Target, a cupin type-2 domain-containing protein from Actinomycetes: MAGESPVRGVVAHKSLPNRSPAHGCAENSVFPWPEAGLPPFGAMNCCIAAGARSDPDSHNQDEVAFVYRGSGELLTGSERTALRAGDMIFLPRNVEHVFSNTGATEDLAFFSVWWPRIEPPNLP

Starting nanobody (VHH): EVQLVESGGGLVQAGGSLGLSCSASGLNFDDAKMGWYRQAPGKQREFVARIDEDGKPVYADTVKGRFTISRDNAKNTVYLQMNSLKPEDTAVYYCSSSVGKDYEYWGQGTLVTVSS

Backbone model:
């Protein structure tokens, strides 16, 4: 029986990496996985509770986000963009953004991919 | 290993001022966004301020106009000057560092108590 292999494998990964929740949302990093290694991009699931918003964020990496549950707003500069499930968002690098869940009951949930993935910092 | 060490916390009267600092080691400070968060007892940690690699600050609405974040890249240090302090500013203040979207680091925290 072919199992998961170091080169390629199919996996359904349900456990969540422990990462600080200080950005106003629950975050689940996708990589690394043994079956996929460390690809040249990062990816994350994010959930924002009803009435909450993410911290302001910006990074020198491009990002695409896919809203798969709920609705809300994306705040970029002076712009407010309505979000709903099924929407895709491209965030150019260095654009400050906030995801805001203005709803009463449902999480705003999205899956993000950003590139390039940054190597871990080293001690000087 | 990345280390963030806060200092400057203490007890201050409402209306007073206090300056916090955070020394960073084990990362390329010039490439990092540095920030401050706070956590009051029984509450979730909340964003206070962040300063990007080029020195551009962002503040939470609750502190805008009262707090100032700054950085000294030569000393690998970020500062938070807190003026016009209120009892609701009482919290443990945490230094944070973000290197891109991939890495995030936290200090141990320093307690600020604002008496009424």
């Amino acid at each position: 029986m072919a199992g998961e292999s170091p080169v390629r494998g199919v996996v359904a990964h349900k456990s969540l990496p422990n990462r600080s929740p200080a950005h106003g949302c629950a975050e689940n990093s996708v990589f690394p996985w043994p079956e996929a290694g460390l690809p040249p991009f990062g990816a994350m699931n994010c959930c924002i509770a009803a009435g909450a918003r993410s911290d302001p964020d910006s990074h020198n990496q491009d990002e695409v986000a896919f809203v798969y549950r709920g609705s809300g707003e994306l705040l970029t500069g002076s712009e407010r963009t309505a979000l709903r499930a099924g929407d895709m968002i491209f965030l150019p690098r260095n654009v400050e953004h906030v995801f805001s869940n203005t709803g009463a009951t449902e999480d705003l949930a999205f899956f993000s991919v950003w590139w390039p993935r940054i190597e871990p910092p080293n001690l000087p | 290993e990345v280390q963030l060490v806060e200092s400057g916390g203490g007890l201050v009267q409402a209306g007073g001022s206090l300056g916090l600092s955070c020394s960073a080691s084990g990362l390329n400070f010039d490439d990092a966004k540095m920030g401050w968060y706070r956590q009051a007892p029984g509450k979730q940690r909340e964003f206070v301020a962040r300063i990007d690699e080029d020195g551009k600050p962002v503040y939470a609405d609750t502190v805008k106009g009262r707090f100032t974040i700054s950085r000294d890249n030569a000393k690998n240090t970020v500062y938070l000057q807190m003026n016009s302090l209120k009892p609701e500013d009482t919290a443990v203040y945490y230094c944070s560092s973000s290197v891109g979207k991939d890495y995030e680091y936290w200090g141990q925290g320093t307690l600020v108590t604002v008496s009424s």

Residues are numbered sequentially along each chain, not by an antibody scheme. The target site consists mostly of loops, including residues 20–24, 55–61 and the proline-rich stretch 116–123, with strand residues such as E63 and W114 alongside. In the starting design, the binder's CDR3 meets target D57, H59, Q61, E63, W114, residues 117–121 and H23. Its CDR2 and framework cover target D55 and P56 and extend to A22, H23 and E96, while CDR1 touches target S58 and P121. All structures and outcomes are computed, not measured, with each mutation's effect inferred from the modelled interface.

The first variant combines R50K and Y105L. Binder R50, in CDR2, lies against target P56, hydrogen-bonds to its backbone and forms a salt bridge with target E96; Y105, in CDR3, rests on target P121. Predicted binding is reduced, and the starting design is kept. K50 retains only the hydrogen bond, L105 makes no consistent contact, and binder Y103 loses its hold on target I118. Both shorter side chains may fall short of their partners, but their effects cannot be separated.

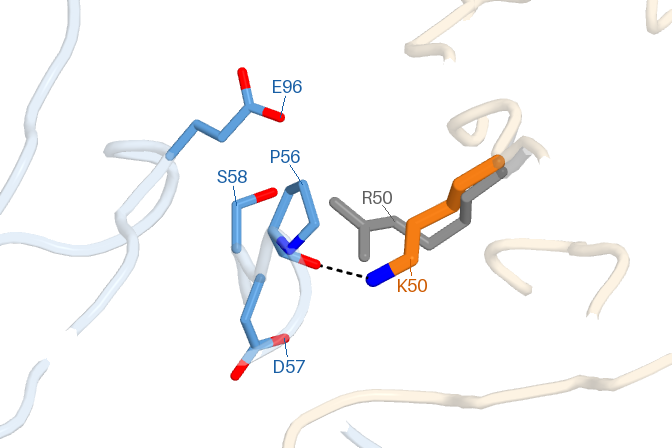
R50K beside target P56, D57, S58 and E96, with the old side chain in gray, the new one in orange and target residues in blue. Each close-up shows one of several predicted models, with close polar atoms joined by dashes; the text goes by what most predictions agree on, which may be fewer bonds.

E104R reverses a charge in CDR3, where the glutamate touches and hydrogen-bonds to target H23 and lies near target E27. The predicted effect is positive, and this variant becomes the best design so far. Arginine keeps both interactions with H23, although binder K33 loses a hydrogen bond to the backbone of target S58. The gain probably comes from removing the repulsion between two carboxylates.

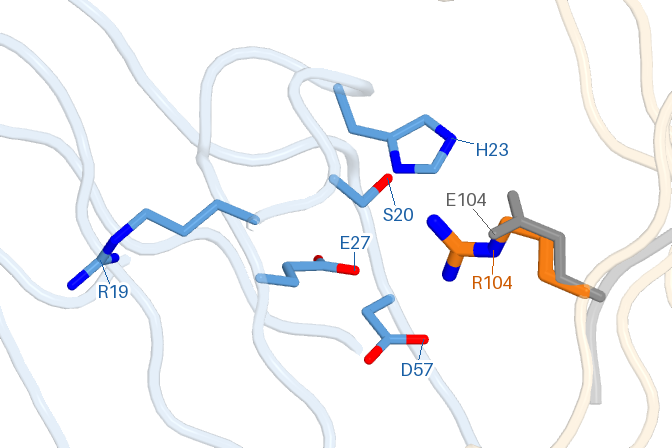
E104R with target R19, S20, H23, E27 and D57.

K101Y, Y103V and Y105F alter CDR3 together. Binder K101 forms salt bridges with target D57 and E63, lies against H59, E63 and W114, and hydrogen-bonds to Q61 through its backbone. Y103 spans target residues 118–121 and hydrogen-bonds to the I118 backbone, while Y105 touches P121. The combination is predicted to be strongly deleterious and is discarded. No binding mode is modelled with confidence, so new contacts cannot be read. Losing both the positive charge and the broad ring at 103 is a plausible cause.

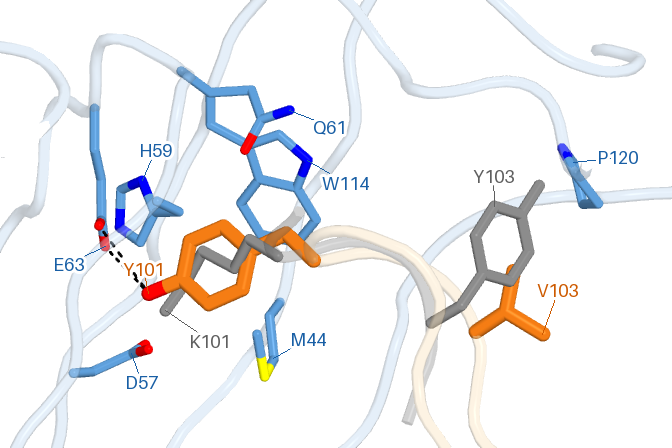
K101Y and Y103V with target M44, D57, H59, Q61, E63, W114 and P120.

V58I adds one carbon to a CDR2 side chain that touches target P56. Predicted binding is essentially unchanged, and valine stays. Isoleucine keeps the P56 contact and also reaches target E96, but this extra touch against a charged residue apparently adds little.

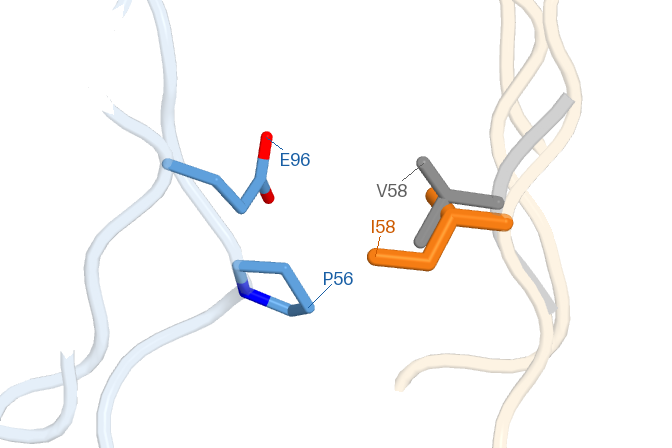
V58I with target P56 and E96.

G100D places an acid at a CDR3 glycine that only grazes target H59, Q61 and I118. The predicted effect is strongly negative, so glycine is retained. D100 touches target I118 and hydrogen-bonds to its backbone and to W114. Meanwhile, binder D102 loses its hydrogen bonds to target Q61 and W114 and its contact with R117. The new aspartate seems to compete with the existing one, so its bonds come at the expense of a better arrangement.

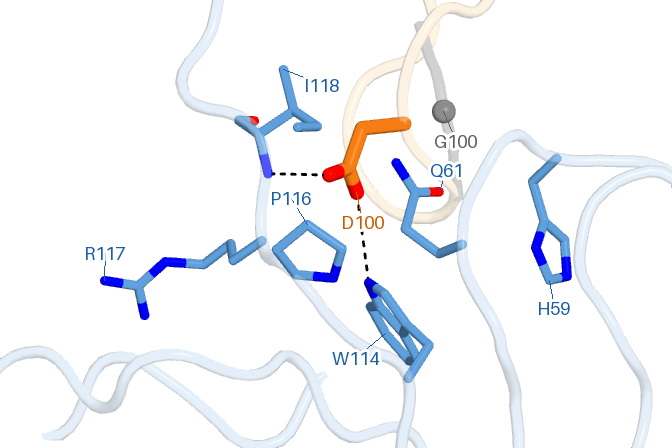
G100D with target H59, Q61, W114, P116, R117 and I118.

R50M and Y103A replace the arginine that bonds to target E96 and the P56 backbone, and the tyrosine that covers target residues 118–121. Predicted binding is sharply reduced, with no reliable placement of the binder, and neither mutation is kept. Methionine cannot form a salt bridge and alanine offers little surface, so two separate parts of the interface are probably weakened at once.

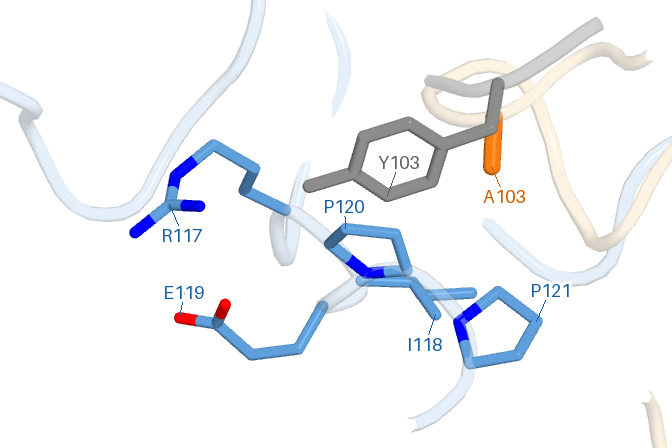
Y103A with target R117, I118, E119, P120 and P121.

L27I changes the branching of a CDR1 residue that, in the best design so far, just brushes target P121 and N122. It is predicted to be neutral and is not adopted. Isoleucine makes no persistent contact, which suggests that the marginal contacts of leucine contribute little here.

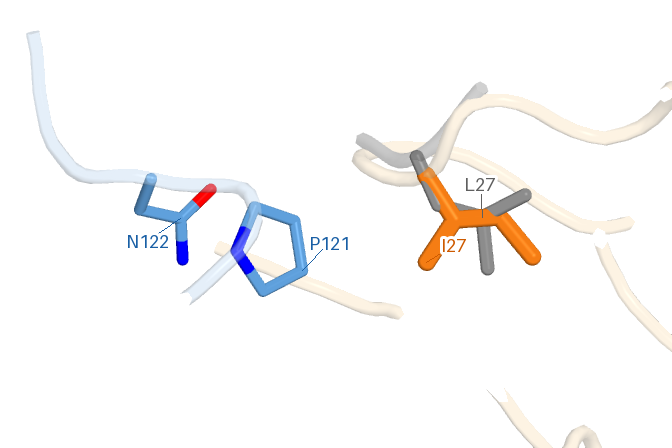
L27I with target P121 and N122.

The next variant pairs R104F with Y105R. Binder R104 lies against and hydrogen-bonds to target H23, and Y105 sits on target P121. The predicted effect is negative, and the pair is dropped. F104 touches target A22 and H23 without a hydrogen bond, R105 finds no lasting partner, and binder Y103 also leaves P121. Aromatic rings stack well on proline, so uncovering P121 may account for part of the loss, although neither mutation is tested alone.

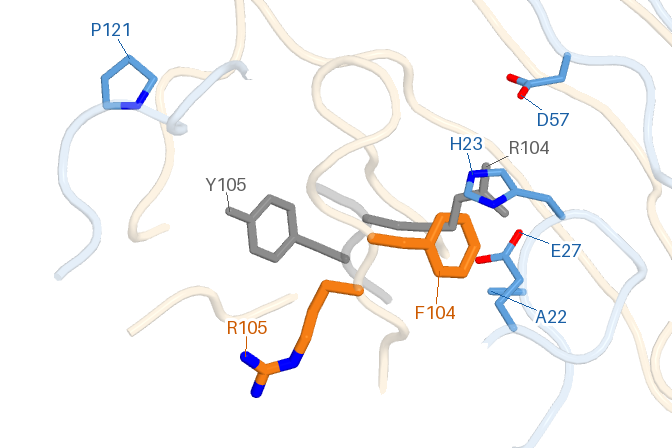
R104F and Y105R with target A22, H23, E27, D57 and P121.

R50K returns with K101E, altering the binder's salt bridges to target E96 (from R50) and to D57 and E63 (from K101). Together they are predicted to be severely deleterious and are not carried forward. The modelled complex is too uncertain to interpret. A glutamate at 101 would face two target carboxylates, a likely source of repulsion on top of any cost of lysine at 50.

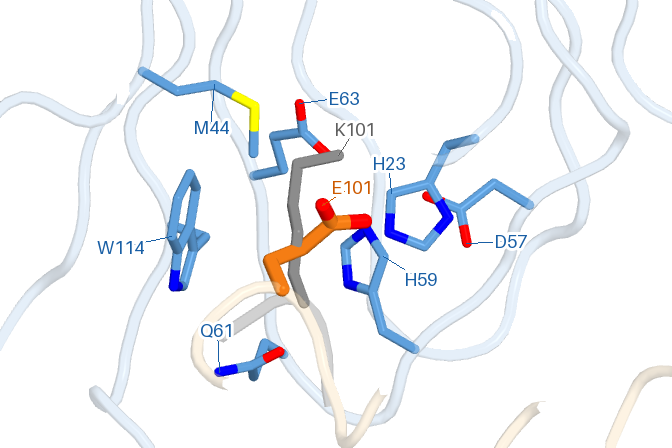
K101E with target H23, M44, D57, H59, Q61, E63 and W114.

F29Y adds a hydroxyl to a CDR1 residue with no regular target contact, while Y103F removes one from the ring that covers target residues 118–121; Y103 also hydrogen-bonds to the I118 backbone. Predicted binding is improved, and both mutations enter the best design so far. F103 covers the same four residues without the hydrogen bond, and Y29 still has no stable partner. Binder V99 now touches target I118, and binder Q44 hydrogen-bonds to the backbone of target G24. The ring at 103 appears to matter more than its hydroxyl, but the gain cannot be assigned to either mutation.

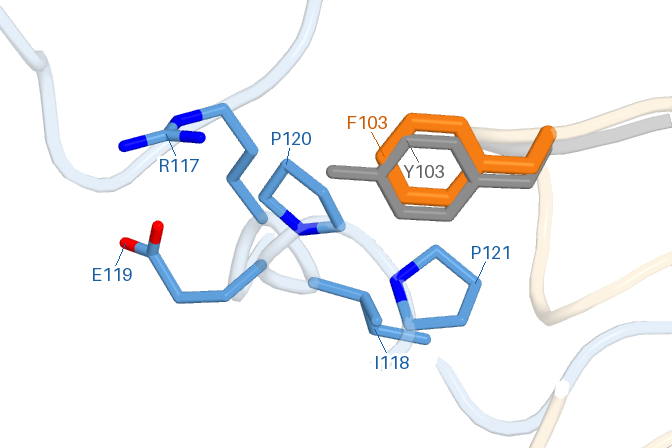
Y103F with target R117, I118, E119, P120 and P121.

G26S, R50A and D102G are introduced together. Binder G26, in CDR1, grazes target P121 and L123, and R50 bonds to target P56 and E96. D102 hydrogen-bonds to target Q61, W114 and the I118 backbone while nestling against W114, R117 and I118. The predicted effect is large and negative, and the variant is set aside. No trustworthy pose emerges, plausibly because two polar networks lose their central side chains; the part played by S26 is unknown.

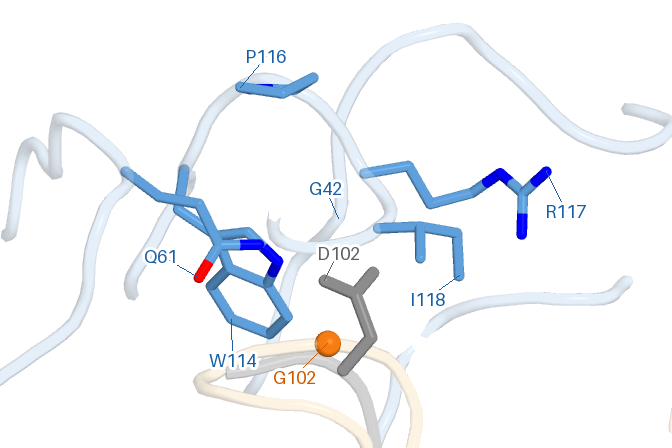
D102G with target G42, Q61, W114, P116, R117 and I118.

D102Q substitutes a longer, neutral amide for the aspartate that bonds to target Q61, W114 and I118. Predicted binding is reduced, so aspartate remains. Glutamine preserves most of these interactions but loses the hydrogen bond to W114, and new contacts elsewhere, such as binder V99 with target P121, do not compensate. A short carboxylate probably suits the tryptophan NH better, and its charge may also favor nearby target R117.

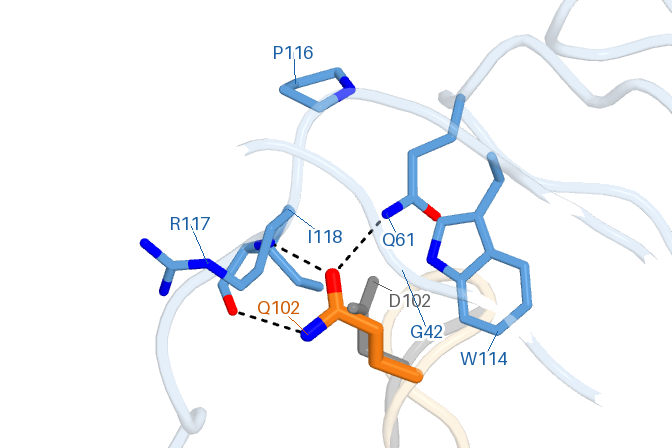
D102Q with target G42, Q61, W114, P116, R117 and I118.

Another variant combines G26V and A32V in CDR1 with V58I in CDR2. Binder G26 lightly touches target P121 and L123, A32 has no consistent contact, and V58 at this stage only skims target P56 and E96. The set is predicted to be beneficial, and all three join the best design so far. I58 rests against P56 and E96, while neither new valine engages the target steadily. Binder Y29, however, now lies against target I118 and P121 and hydrogen-bonds to the E119 backbone. Since V58I alone was neutral earlier, the valines may help by repositioning CDR1, though no variant isolates them.

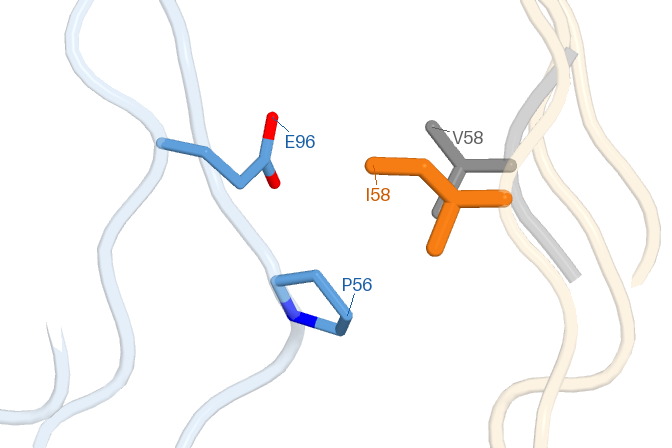
V58I with target P56 and E96.

L27N, Y29V and K101L follow. Binder L27 touches target P121, Y29 contacts target I118, E119 and P121, and K101 pairs with target D57 and E63. Predicted binding falls steeply, and the mutations are rejected. The binder shifts on the target: N27 only brushes target P124, V29 keeps just P121, and binder R50 loses its salt bridge to E96. L101 retains target H59, W114 and the backbone bond to Q61, but neither salt bridge. Nonpolar contact alone seems insufficient at 101, although the CDR1 losses may also contribute.

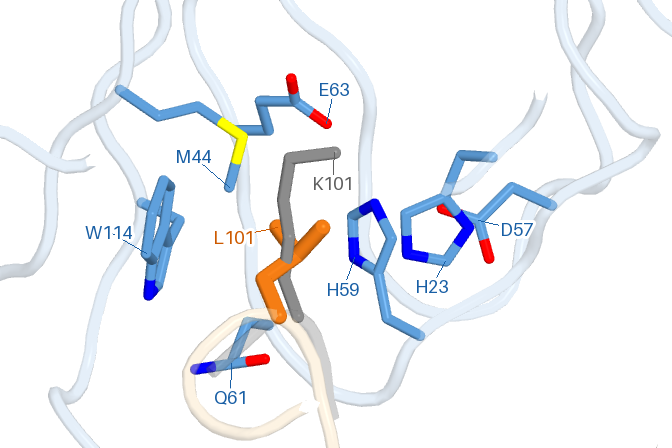
K101L with target H23, M44, D57, H59, Q61, E63 and W114.

R50T and D102I put β-branched residues in place of the arginine bonded to target P56 and E96 and the aspartate bonded to target Q61, W114 and I118. The pair is predicted to be highly deleterious and is not retained. The binder's position is left uncertain. Threonine is probably too short to replace arginine, and the isoleucine side chain cannot accept hydrogen bonds.

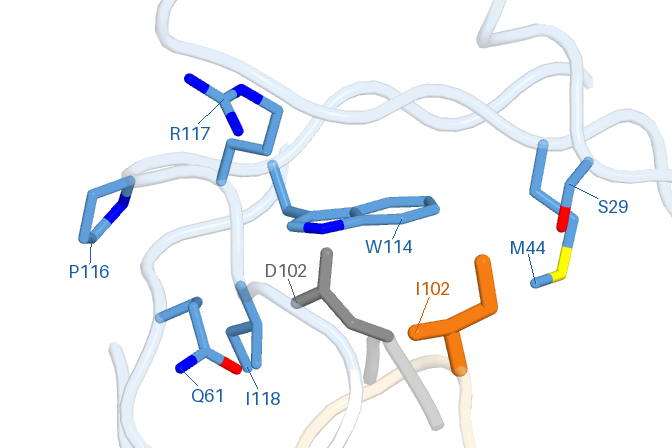
D102I with target S29, M44, Q61, W114, P116, R117 and I118.

R50Y, on its own, exchanges the arginine that links target E96 and the P56 backbone for an aromatic residue. The predicted effect is strongly negative, and arginine stays. Tyrosine makes only glancing contact with P56 and forms neither bond. This single mutation suggests that the position needs the charge and reach of a guanidinium group, consistent with the losses in every other variant that replaces R50.

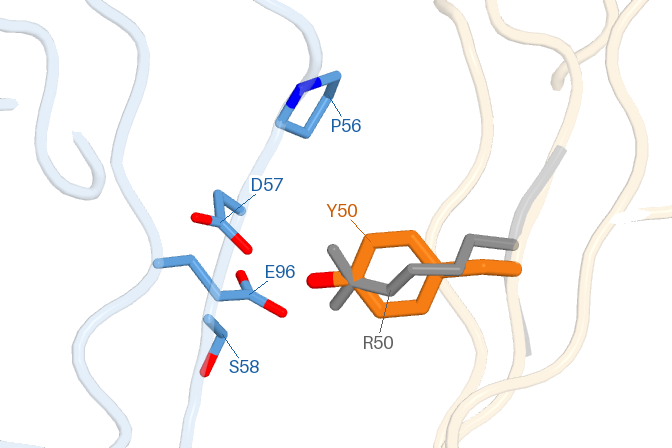
R50Y with target P56, D57, S58 and E96.

D102Q is tested again in the updated design, where the aspartate still bonds to target Q61, W114 and I118. As before, predicted binding is reduced and the mutation is left out. The W114 hydrogen bond again disappears, and this time binder K101 also loses its close packing against target E63. The same loss in two backgrounds supports a specific role for aspartate.

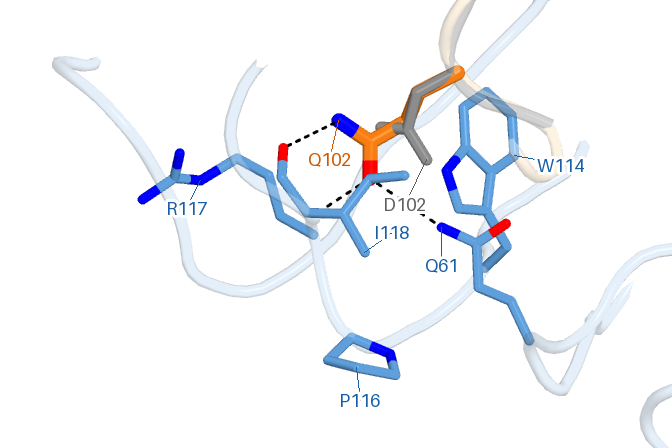
D102Q with target Q61, W114, P116, R117 and I118.

N28T in CDR1 and D54E in CDR2 change residues without stable target contacts, and F103Y restores the hydroxyl to a ring now lying along target I118, E119 and P120. The combination is predicted to be deleterious, and the best design so far stands. Y103 regains the I118 backbone hydrogen bond and the P121 contact, while T28 and E54 remain unengaged. The contacts do not explain this result, and no one mutation can be blamed.

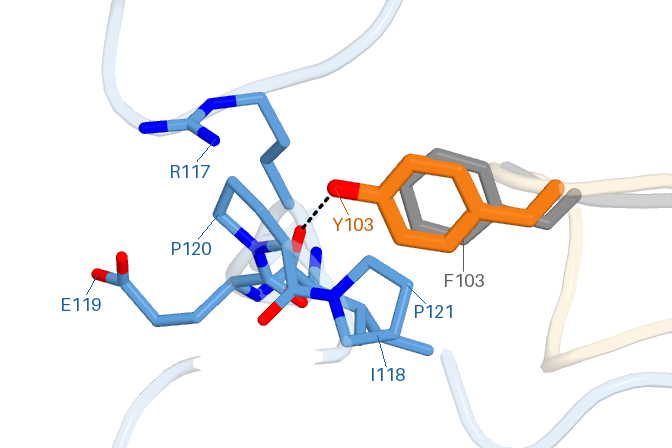
F103Y with target R117, I118, E119, P120 and P121.

R104D reverses the charge of an arginine that, in the current design, has no sustained contact with the target. The predicted effect is negative, so arginine is kept. D104 touches and hydrogen-bonds to target H23, but it also brings a carboxylate back near target E27, and binder R50 loses its salt bridge to E96. Together with E104R, this suggests that avoiding a negative charge here matters more than contacting H23.

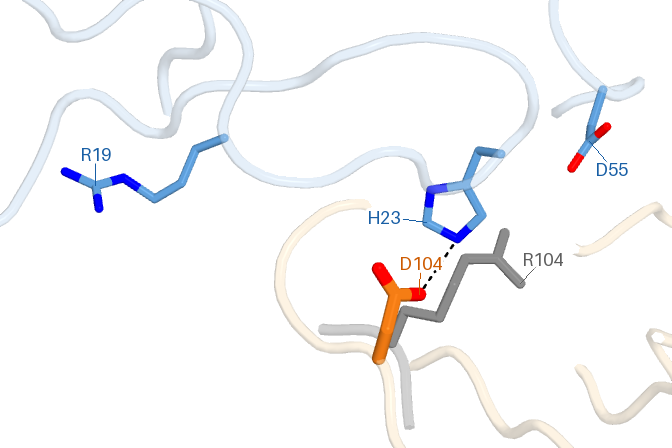
R104D with target R19, H23 and D55.

The best design overall carries G26V, F29Y, A32V, V58I, Y103F and E104R. Its predicted binding is greatly improved over the start, and its interface is modelled with confidence.

Final nanobody: EVQLVESGGGLVQAGGSLGLSCSASVLNYDDVKMGWYRQAPGKQREFVARIDEDGKPIYADTVKGRFTISRDNAKNTVYLQMNSLKPEDTAVYYCSSSVGKDFRYWGQGTLVTVSS

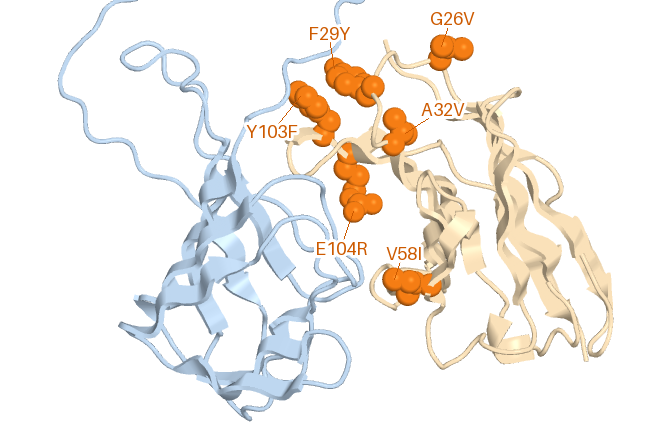
The final complex, with the target in pale blue, the binder in pale orange and side chains that differ from the start as orange spheres.

For this target, the predictions favor a binder built around three charged side chains. Arginine at binder position 50 links target E96 and the P56 backbone, and aspartate at 102 hydrogen-bonds to target Q61, W114 and I118; single mutations support both. Lysine at 101 pairs with target D57 and E63, and every replacement is predicted to be strongly deleterious, though each comes with other mutations.

Around this core, the predictions favor aromatic rings against the target's proline-rich 118–121 stretch, supplied by binder F103 and Y29, with nonpolar support from V99 and L27. Valine or isoleucine suits binder position 58, beside target P56. Framework residues Y37, F47 and R45, never varied, contact target D55, P56 and A22, respectively. The predictions argue against an acid at binder position 104, near target E27, and against aspartate in place of G100. They also disfavor trading the core's salt bridges and hydrogen bonds for additional contacts elsewhere.